# Shaping a nanobody against a cupin domain

A tryptophan sits among other aromatic side chains in a pocket formed by the target's strands, with acidic residues nearby. The target is an (S)-ureidoglycine aminohydrolase cupin domain-containing protein from Pseudomonadota, and the binder is a nanobody.

Target sequence: MPALHLLADRCQPTDQYRLPAEKRLEGDPLQSLWLDYEDGSGVFAVGHWHSEVGKWRVNYTEEEYCQILEGVSLVTDDQGHATRLGPGSSFVVPRGFQGTWEVLEPTLKRFVVYEAKGG

Starting nanobody: QVQLQESGGGLVQPGGSLRLSCAASGFTVGNFWMSWVRQAPGEGREWVSSIARYSDTTYYADSVKGRFTIARDNVKNTLYLLMDSLKSDDTAVYYCARTRKTQGGFAFLYWGQGTQVTVSS

Here is the predicted structure of the unmutated complex.
Amino acid sequence: MPALHLLADRCQPTDQYRLPAEKRLEGDPLQSLWLDYEDGSGVFAVGHWHSEVGKWRVNYTEEEYCQILEGVSLVTDDQGHATRLGPGSSFVVPRGFQGTWEVLEPTLKRFVVYEAKGG
Amino acid sequence: QVQLQESGGGLVQPGGSLRLSCAASGFTVGNFWMSWVRQAPGEGREWVSSIARYSDTTYYADSVKGRFTIARDNVKNTLYLLMDSLKSDDTAVYYCARTRKTQGGFAFLYWGQGTQVTVSS
Repeated sequence: MPALHLLADRCQPTDQYRLPAEKRLEGDPLQSLWLDYEDGSGVFAVGHWHSEVGKWRVNYTEEEYCQILEGVSLVTDDQGHATRLGPGSSFVVPRGFQGTWEVLEPTLKRFVVYEAKGG
Repeated sequence: QVQLQESGGGLVQPGGSLRLSCAASGFTVGNFWMSWVRQAPGEGREWVSSIARYSDTTYYADSVKGRFTIARDNVKNTLYLLMDSLKSDDTAVYYCARTRKTQGGFAFLYWGQGTQVTVSS
């Protein structure tokens, strides 16, 4: 019988990583990922993510719901439209989004992702 | 249980070629982002290449672009790294990893035990 999964962000990160040099625009921010839940297929996942101050290029292949819990980030699309995101911001980054993510103050977010098969 | 087993490493001269294999069990490699990552002695990990789930879209670090090819065989449930024009700087333990794509990067969730590649003149 499946049980309810409570989400906690106190566990050791599932992984910590830095971005490839070719994606970085400013800084060398350490990223941390807590993968709190992943379904059996890996298509659906829920977790937390944290980044130090920095800026990098993004290219989304997933639909991602985000809620900012701490910090301040600025996300700019490929048309140059910038959106400032802080604690309490809730938003979706749709599949195919391209642009930049800039962390102005170290940012913690909760996320839900879904990556459908192509086509 | 997710398991990954790398093989195919060895000693090779500069300019040589190798094919690494990664046999996977507990999941279907075509349903997940998969990566090759390498680590030289005393160095941090270095992302080498990734292949997208569901498609054959591939990504390469600048240091290997044009020389390395990532591929997978969903029938054999195996990931490959074809390495050409090897240089001494390519000497490292190479790991196969099941990966979660993140904004701008890759997190590596399950790792194999690695296979040693040594390029010596």

Structures and outcomes alike are computed, so every verdict comes from a modelled interface and none from an assay. Numbering is sequential along each chain and follows no antibody scheme.

That tryptophan is target W49, which meets the nanobody's third binding loop, CDR3. Each candidate is made from the running best, and its mutations carry forward only if it ranks higher.

## The far end of CDR3 and the aromatic pocket

The first candidate carries F108D, replacing a phenylalanine whose backbone hydrogen-bonds to target D15. For binding, the mutation is predicted to be detrimental. The backbone bond survives, but the new carboxylate lies near that of D15, and the two probably repel.

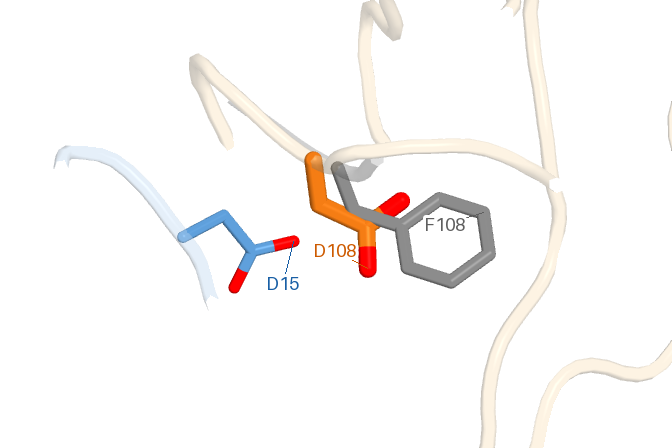
F108D beside target D15, with the old side chain gray, the new one orange and the target blue. In every panel, a dashed line is a polar contact in that particular model; the discussion ignores those that don't recur across predictions.

Next door, L109F enlarges a leucine that only grazes target T14, L33 and L35. Predicted affinity shows no real departure from the running best. The ring rests against all three and target D15, so extra contact alone does not guarantee a gain.

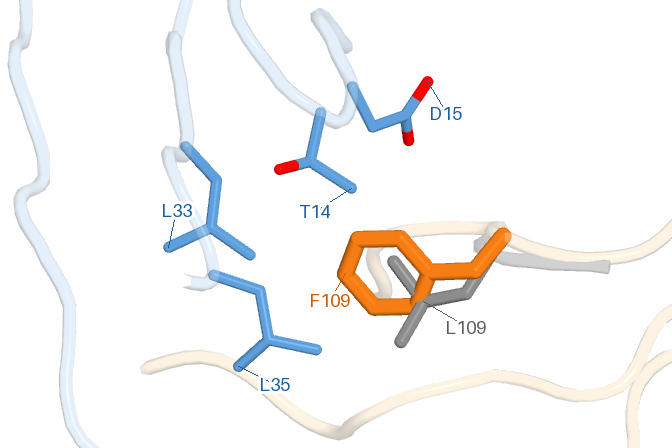
L109F with target T14, D15, L33 and L35.

Q103F changes the residue in the pocket. The glutamine nestles against target W49, W56, V58, Y60 and W101, and hydrogen-bonds to K109 and, through its backbone, to W56. The variant is expected to be about as able to bind. Phenylalanine keeps the backbone bond and contacts target W49, Y60, E64 and K109, perhaps making up in packing for the lost bond to K109.

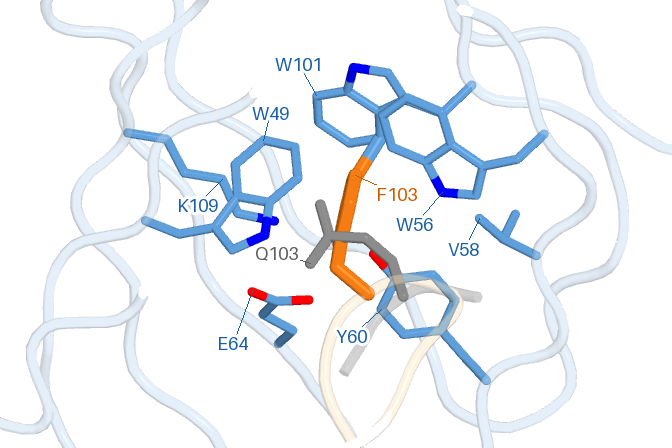
Q103F among target W49, W56, Y60, E64 and K109.

## The acidic patch and its neighbours

W33F, R53Y and F108K come together. Binder W33 in CDR1 lies against target T61 and hydrogen-bonds to E115. Binder R53 in CDR2 forms a salt bridge with E115 and bonds to the target's G42 backbone, while binder F108 holds target D15 by its backbone.

So mutated, the nanobody is predicted to bind far less readily. No reliable placement emerges, so there are no new contacts to read. Losing two partners of E115 is a plausible cause, but no mutation can be singled out.

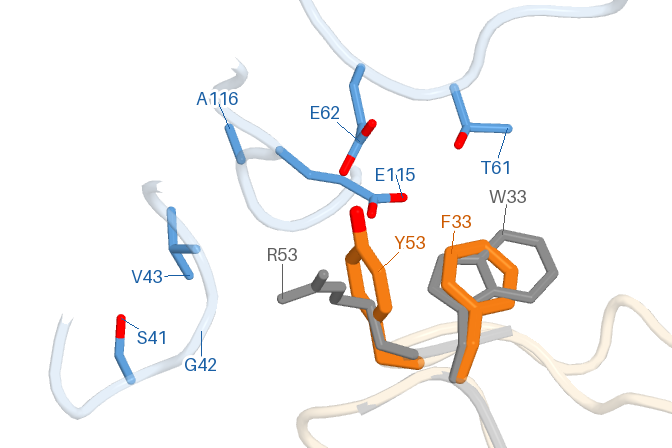
R53Y and W33F laid onto the earlier design's pose, near target G42, T61, E62 and E115.

Q103H again replaces the glutamine held between the target's aromatic rings and K109. With this mutation, affinity is expected to stay put. Histidine touches the same five pocket residues and hydrogen-bonds to target Y60 and K109, apparently a fair substitute for the amide.

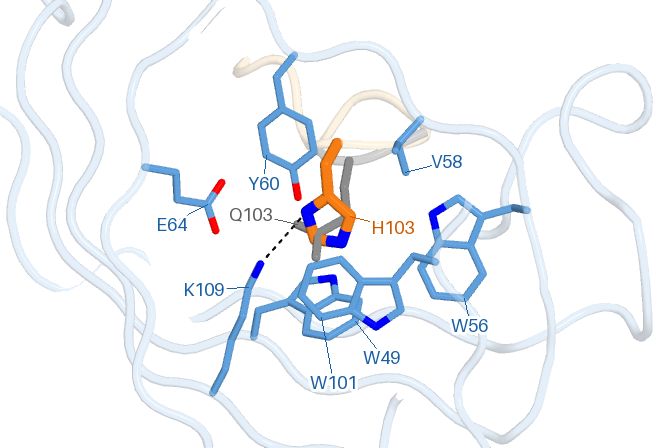
Q103H among target W49, Y60, W101 and K109.

The next candidate combines F32M, W33Y and R53K. Binder F32 leans on target S41, while binder W33 and R53 converge on target E115. In predicted binding, the advantage goes to the running best. Methionine only brushes target G40, S41 and G42, tyrosine bonds to T61 and E115, and lysine keeps the arginine's contacts. Looser CDR1 packing may contribute, though the effects are not separated.

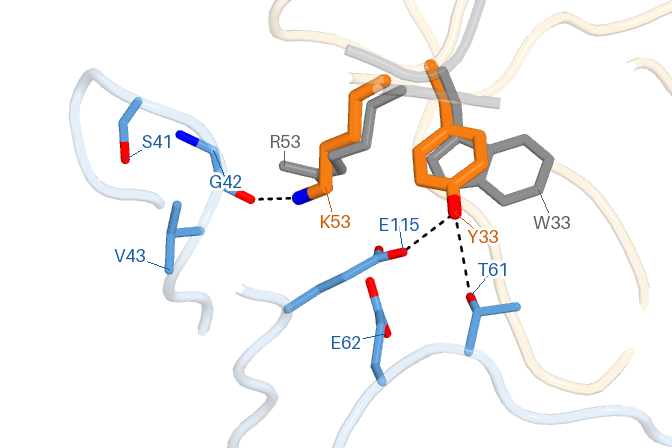
R53K and W33Y with target G42, T61 and E115.

F32E puts an acid in place of the ring against target S41. The computed effect on binding is neutral. The glutamate sits near the like charge of target E38, and binder R100 loses its salt bridge to target E62. New packing of binder W33 against target E115 may compensate.

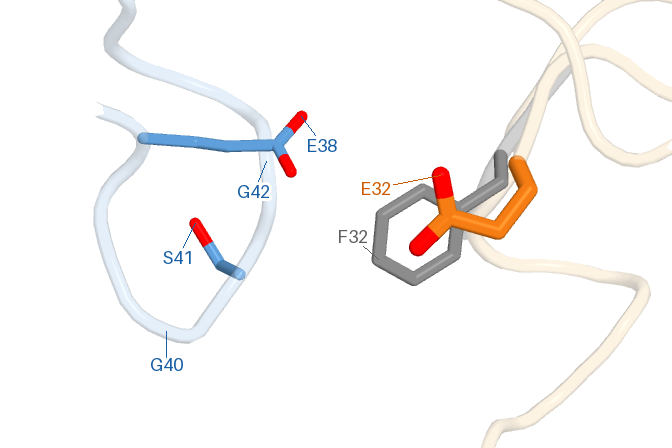
F32E near target E38, G40, S41 and G42.

R53K now appears alone, replacing the arginine that engages target G42 and E115. Modelled affinity is level with the running best. Lysine hydrogen-bonds to both residues without the salt bridge, and binder K101 takes over target E62 from binder R100. This tolerance suggests that the earlier decline with F32M, W33Y and R53K owes more to CDR1 or to the combination.

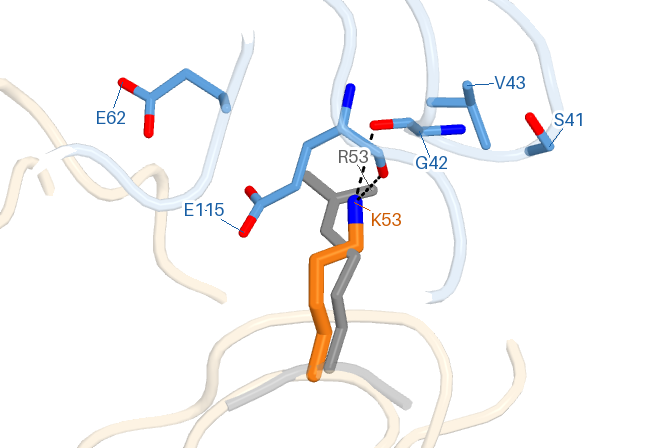
R53K with target G42, E62 and E115.

R53Y, R98K and Q103F together alter the binder's salt bridges to target E115 and E38, along with its pocket glutamine. The variant is predicted to be far less able to bind, and the model cannot place it with confidence. Q103F alone is tolerated, and both unplaced candidates share R53Y. Suspicion falls on that loss of positive charge, although it is not tested alone.

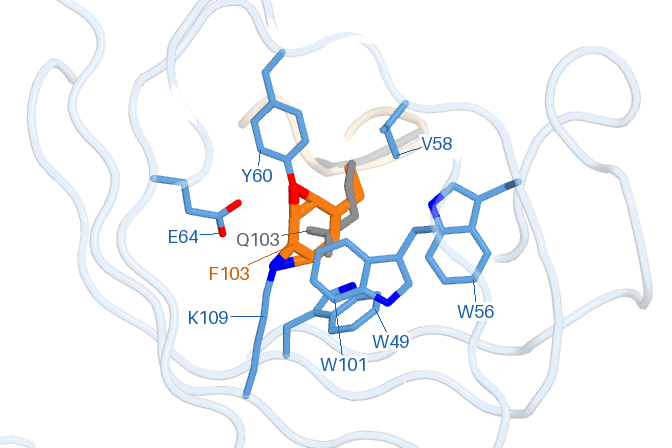
Q103F with target W49, Y60, W101 and K109.

## CDR2 and the flanks of the pocket

Y54F, G104S and F106Y span two loops. Binder Y54 rests on target K117, G104 skims the pocket's edge around target L19 and W56, and F106 scarcely reaches target D15 and Y17. The nanobody is now predicted to bind more readily, and this candidate becomes the running best.

Serine hydrogen-bonds to target Y17, Q31 and W49 and fits against L19 and W56. Binder F54 contacts target V43, A116 and K117, while Y106 remains peripheral. Some contacts disappear, including the bond from binder W33 to target E115. A small hydroxyl finding several partners is an attractive explanation, but the credit belongs to the three mutations jointly.

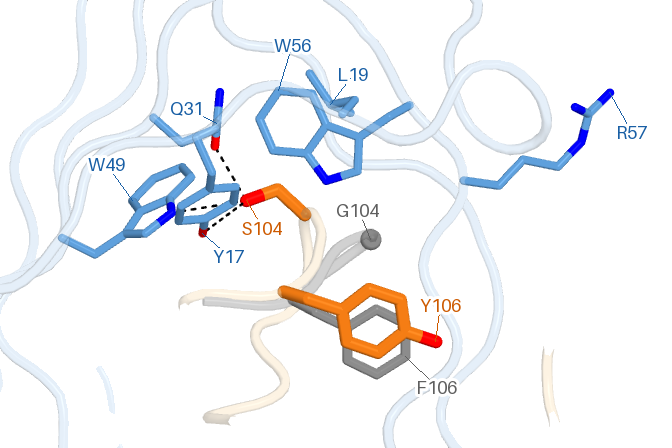
G104S and F106Y with target Y17, L19, Q31, W49 and W56.

L109F returns on this new background, where the leucine contacts target T14. Affinity is predicted to hold steady. The ring again reaches target D15, L33 and L35 as well, and a second tie suggests that this surface accommodates bulk without rewarding it.

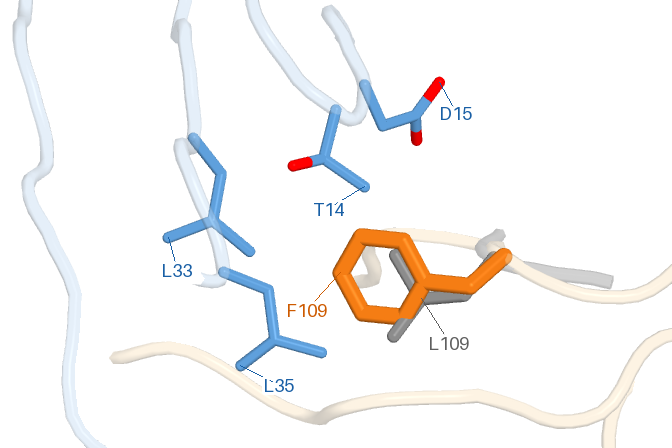
L109F beside target T14, D15, L33 and L35.

F54H replaces the ring lying across target V43, A116 and K117. Against the running best, computed binding is a tie. Histidine retains only K117, and binder R53 loses its salt bridges. The restored bond from binder W33 to target E115 may help offset this.

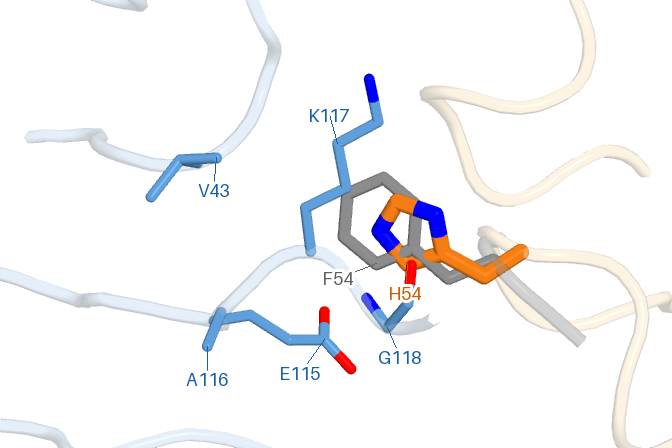
F54H near target V43, A116 and K117.

## Along CDR3

Q103N shortens the glutamine that contacts target W49, V58, Y60 and W101 and bonds to W56 and K109. The mutation is predicted to be beneficial for binding and joins the running best. Asparagine keeps both bonds and the aromatic packing, gives up V58, and adds a hydrogen bond to W49. The shorter amide probably lines up better with the pocket's polar groups.

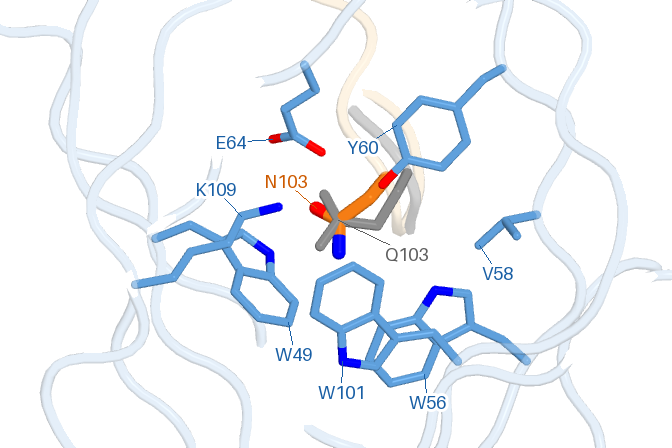
Q103N among target W49, W56, Y60, W101 and K109.

T102W enlarges a threonine that hydrogen-bonds to target Y17 and touches L33. Predicted affinity declines steeply from the running best. Tryptophan keeps the Y17 bond and reaches target W49, F111 and V113, but binder N103 loses both its bond and its packing with W49. The bulky ring seems to displace its neighbour.

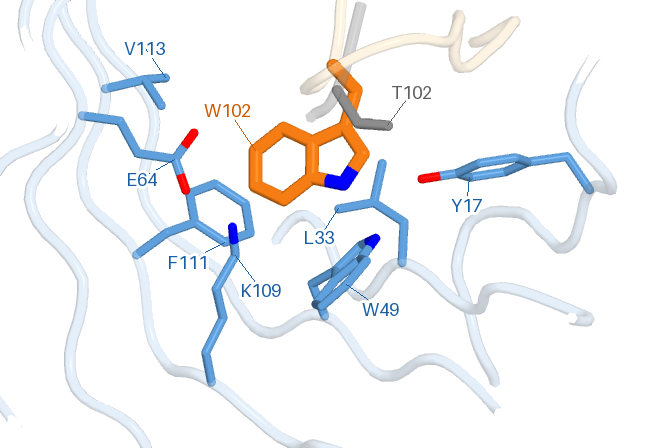
T102W with target Y17, L33, W49, F111 and V113.

F108L changes the phenylalanine whose backbone bonds to target D15. The variant is expected to be better able to bind and becomes the running best. That bond persists, while binder A107 shifts its packing from target D15 to L33 and binder L109 settles against target L35. A smaller, uncharged side chain may let the loop sit better without aspartate's repulsion, though leucine's own contacts do not explain the gain.

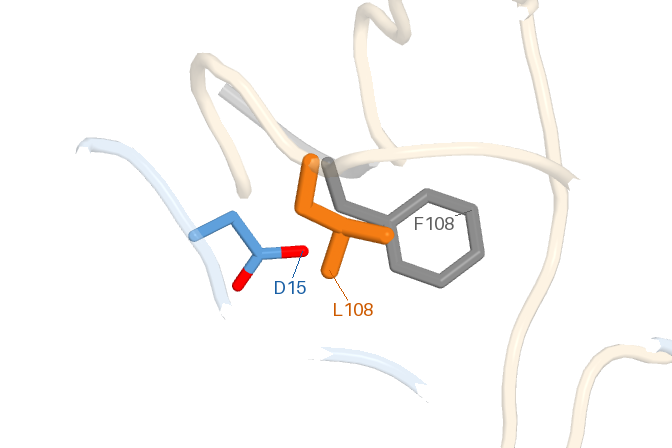
F108L beside target D15.

G105S adds a side chain where glycine lightly touches target Y17 and P20. In the model, the nanobody now binds less readily. Serine presses against both, but binder N103 trades packing with target W49 and W101 for W56 and V58. Glycine may allow a loop shape that seats the asparagine better.

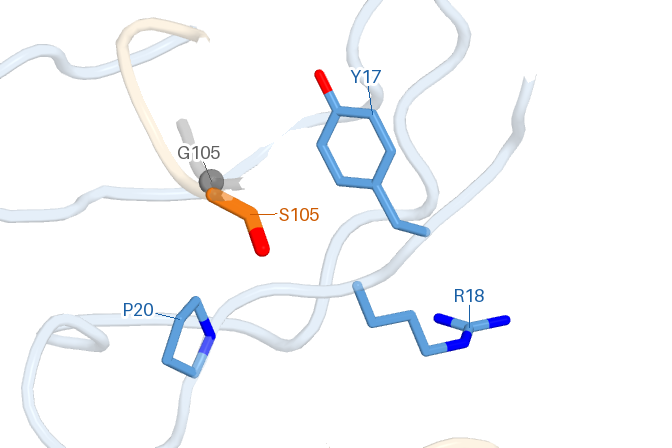
G105S with target Y17, R18 and P20.

R100E reverses the charge of an arginine that bridges target E38 and E62, bonds to the G42 backbone and rests on L33. Affinity is predicted to fall sharply. The nanobody shifts, the glutamate ends up near target D15, and CDR1 loses contacts with target S41, T61 and E115. Repulsion from the acidic patch is the likely cause.

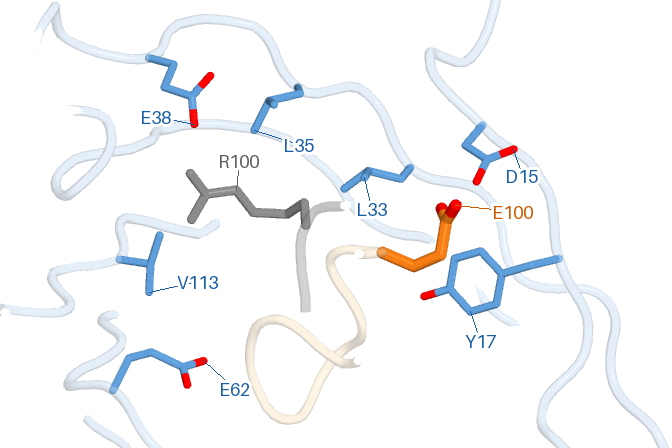
R100E with target D15, L33, E38 and E62.

R100K replaces the same arginine between target E38 and E62 with another base. In predicted binding, neither variant nor running best has the advantage. Lysine retains target L33 and the E38 salt bridge, while binder K101 picks up E62. Positive charge appears to matter more here than arginine's exact shape.

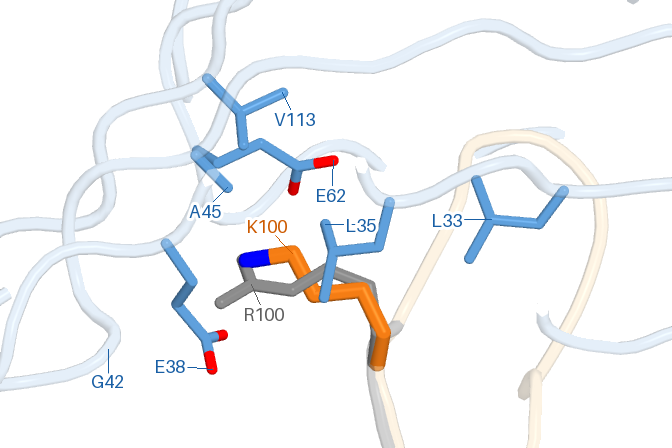
R100K with target L33, E38 and E62.

## The whole interface

The best design overall carries Y54F, Q103N, G104S, F106Y and F108L, and is predicted to bind far better than the start, with a confidently modelled interface.

Final nanobody: QVQLQESGGGLVQPGGSLRLSCAASGFTVGNFWMSWVRQAPGEGREWVSSIARFSDTTYYADSVKGRFTIARDNVKNTLYLLMDSLKSDDTAVYYCARTRKTNSGYALLYWGQGTQVTVSS

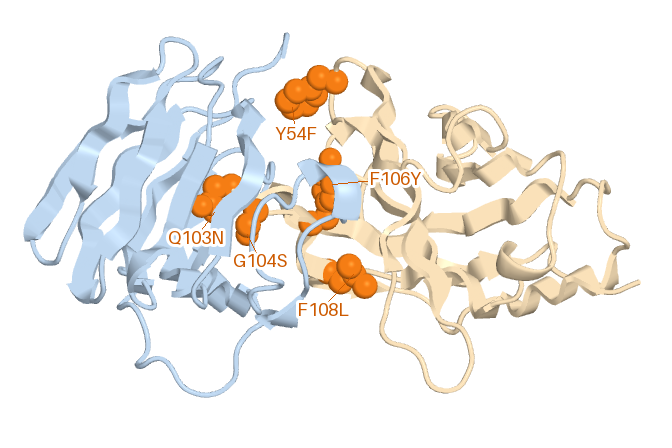
The final complex, with the target pale blue, the binder pale orange and side chains that differ from the start as orange spheres.

The predictions favor a compact, polar CDR3 tip around target W49: threonine at binder position 102, asparagine at 103 and glycine at 105. Serine at 104 fits this picture, although its gain is shared with Y54F and F106Y. Facing target E38, E62 and E115, the favored design keeps positive charges at binder positions 53, 98 and 100, supported by W33, and lysine is tolerated singly at 53 or 100. At 108, where the backbone holds target D15, leucine is preferred, while 32, 54 and 109 accept the single mutations tried.

The predictions argue against acids at 100 or 108, tryptophan at 102, serine at 105 and, less certainly, tyrosine at 53. Added contacts are best judged by what they do to the rest of the loop, especially the seating of binder N103 against target W49.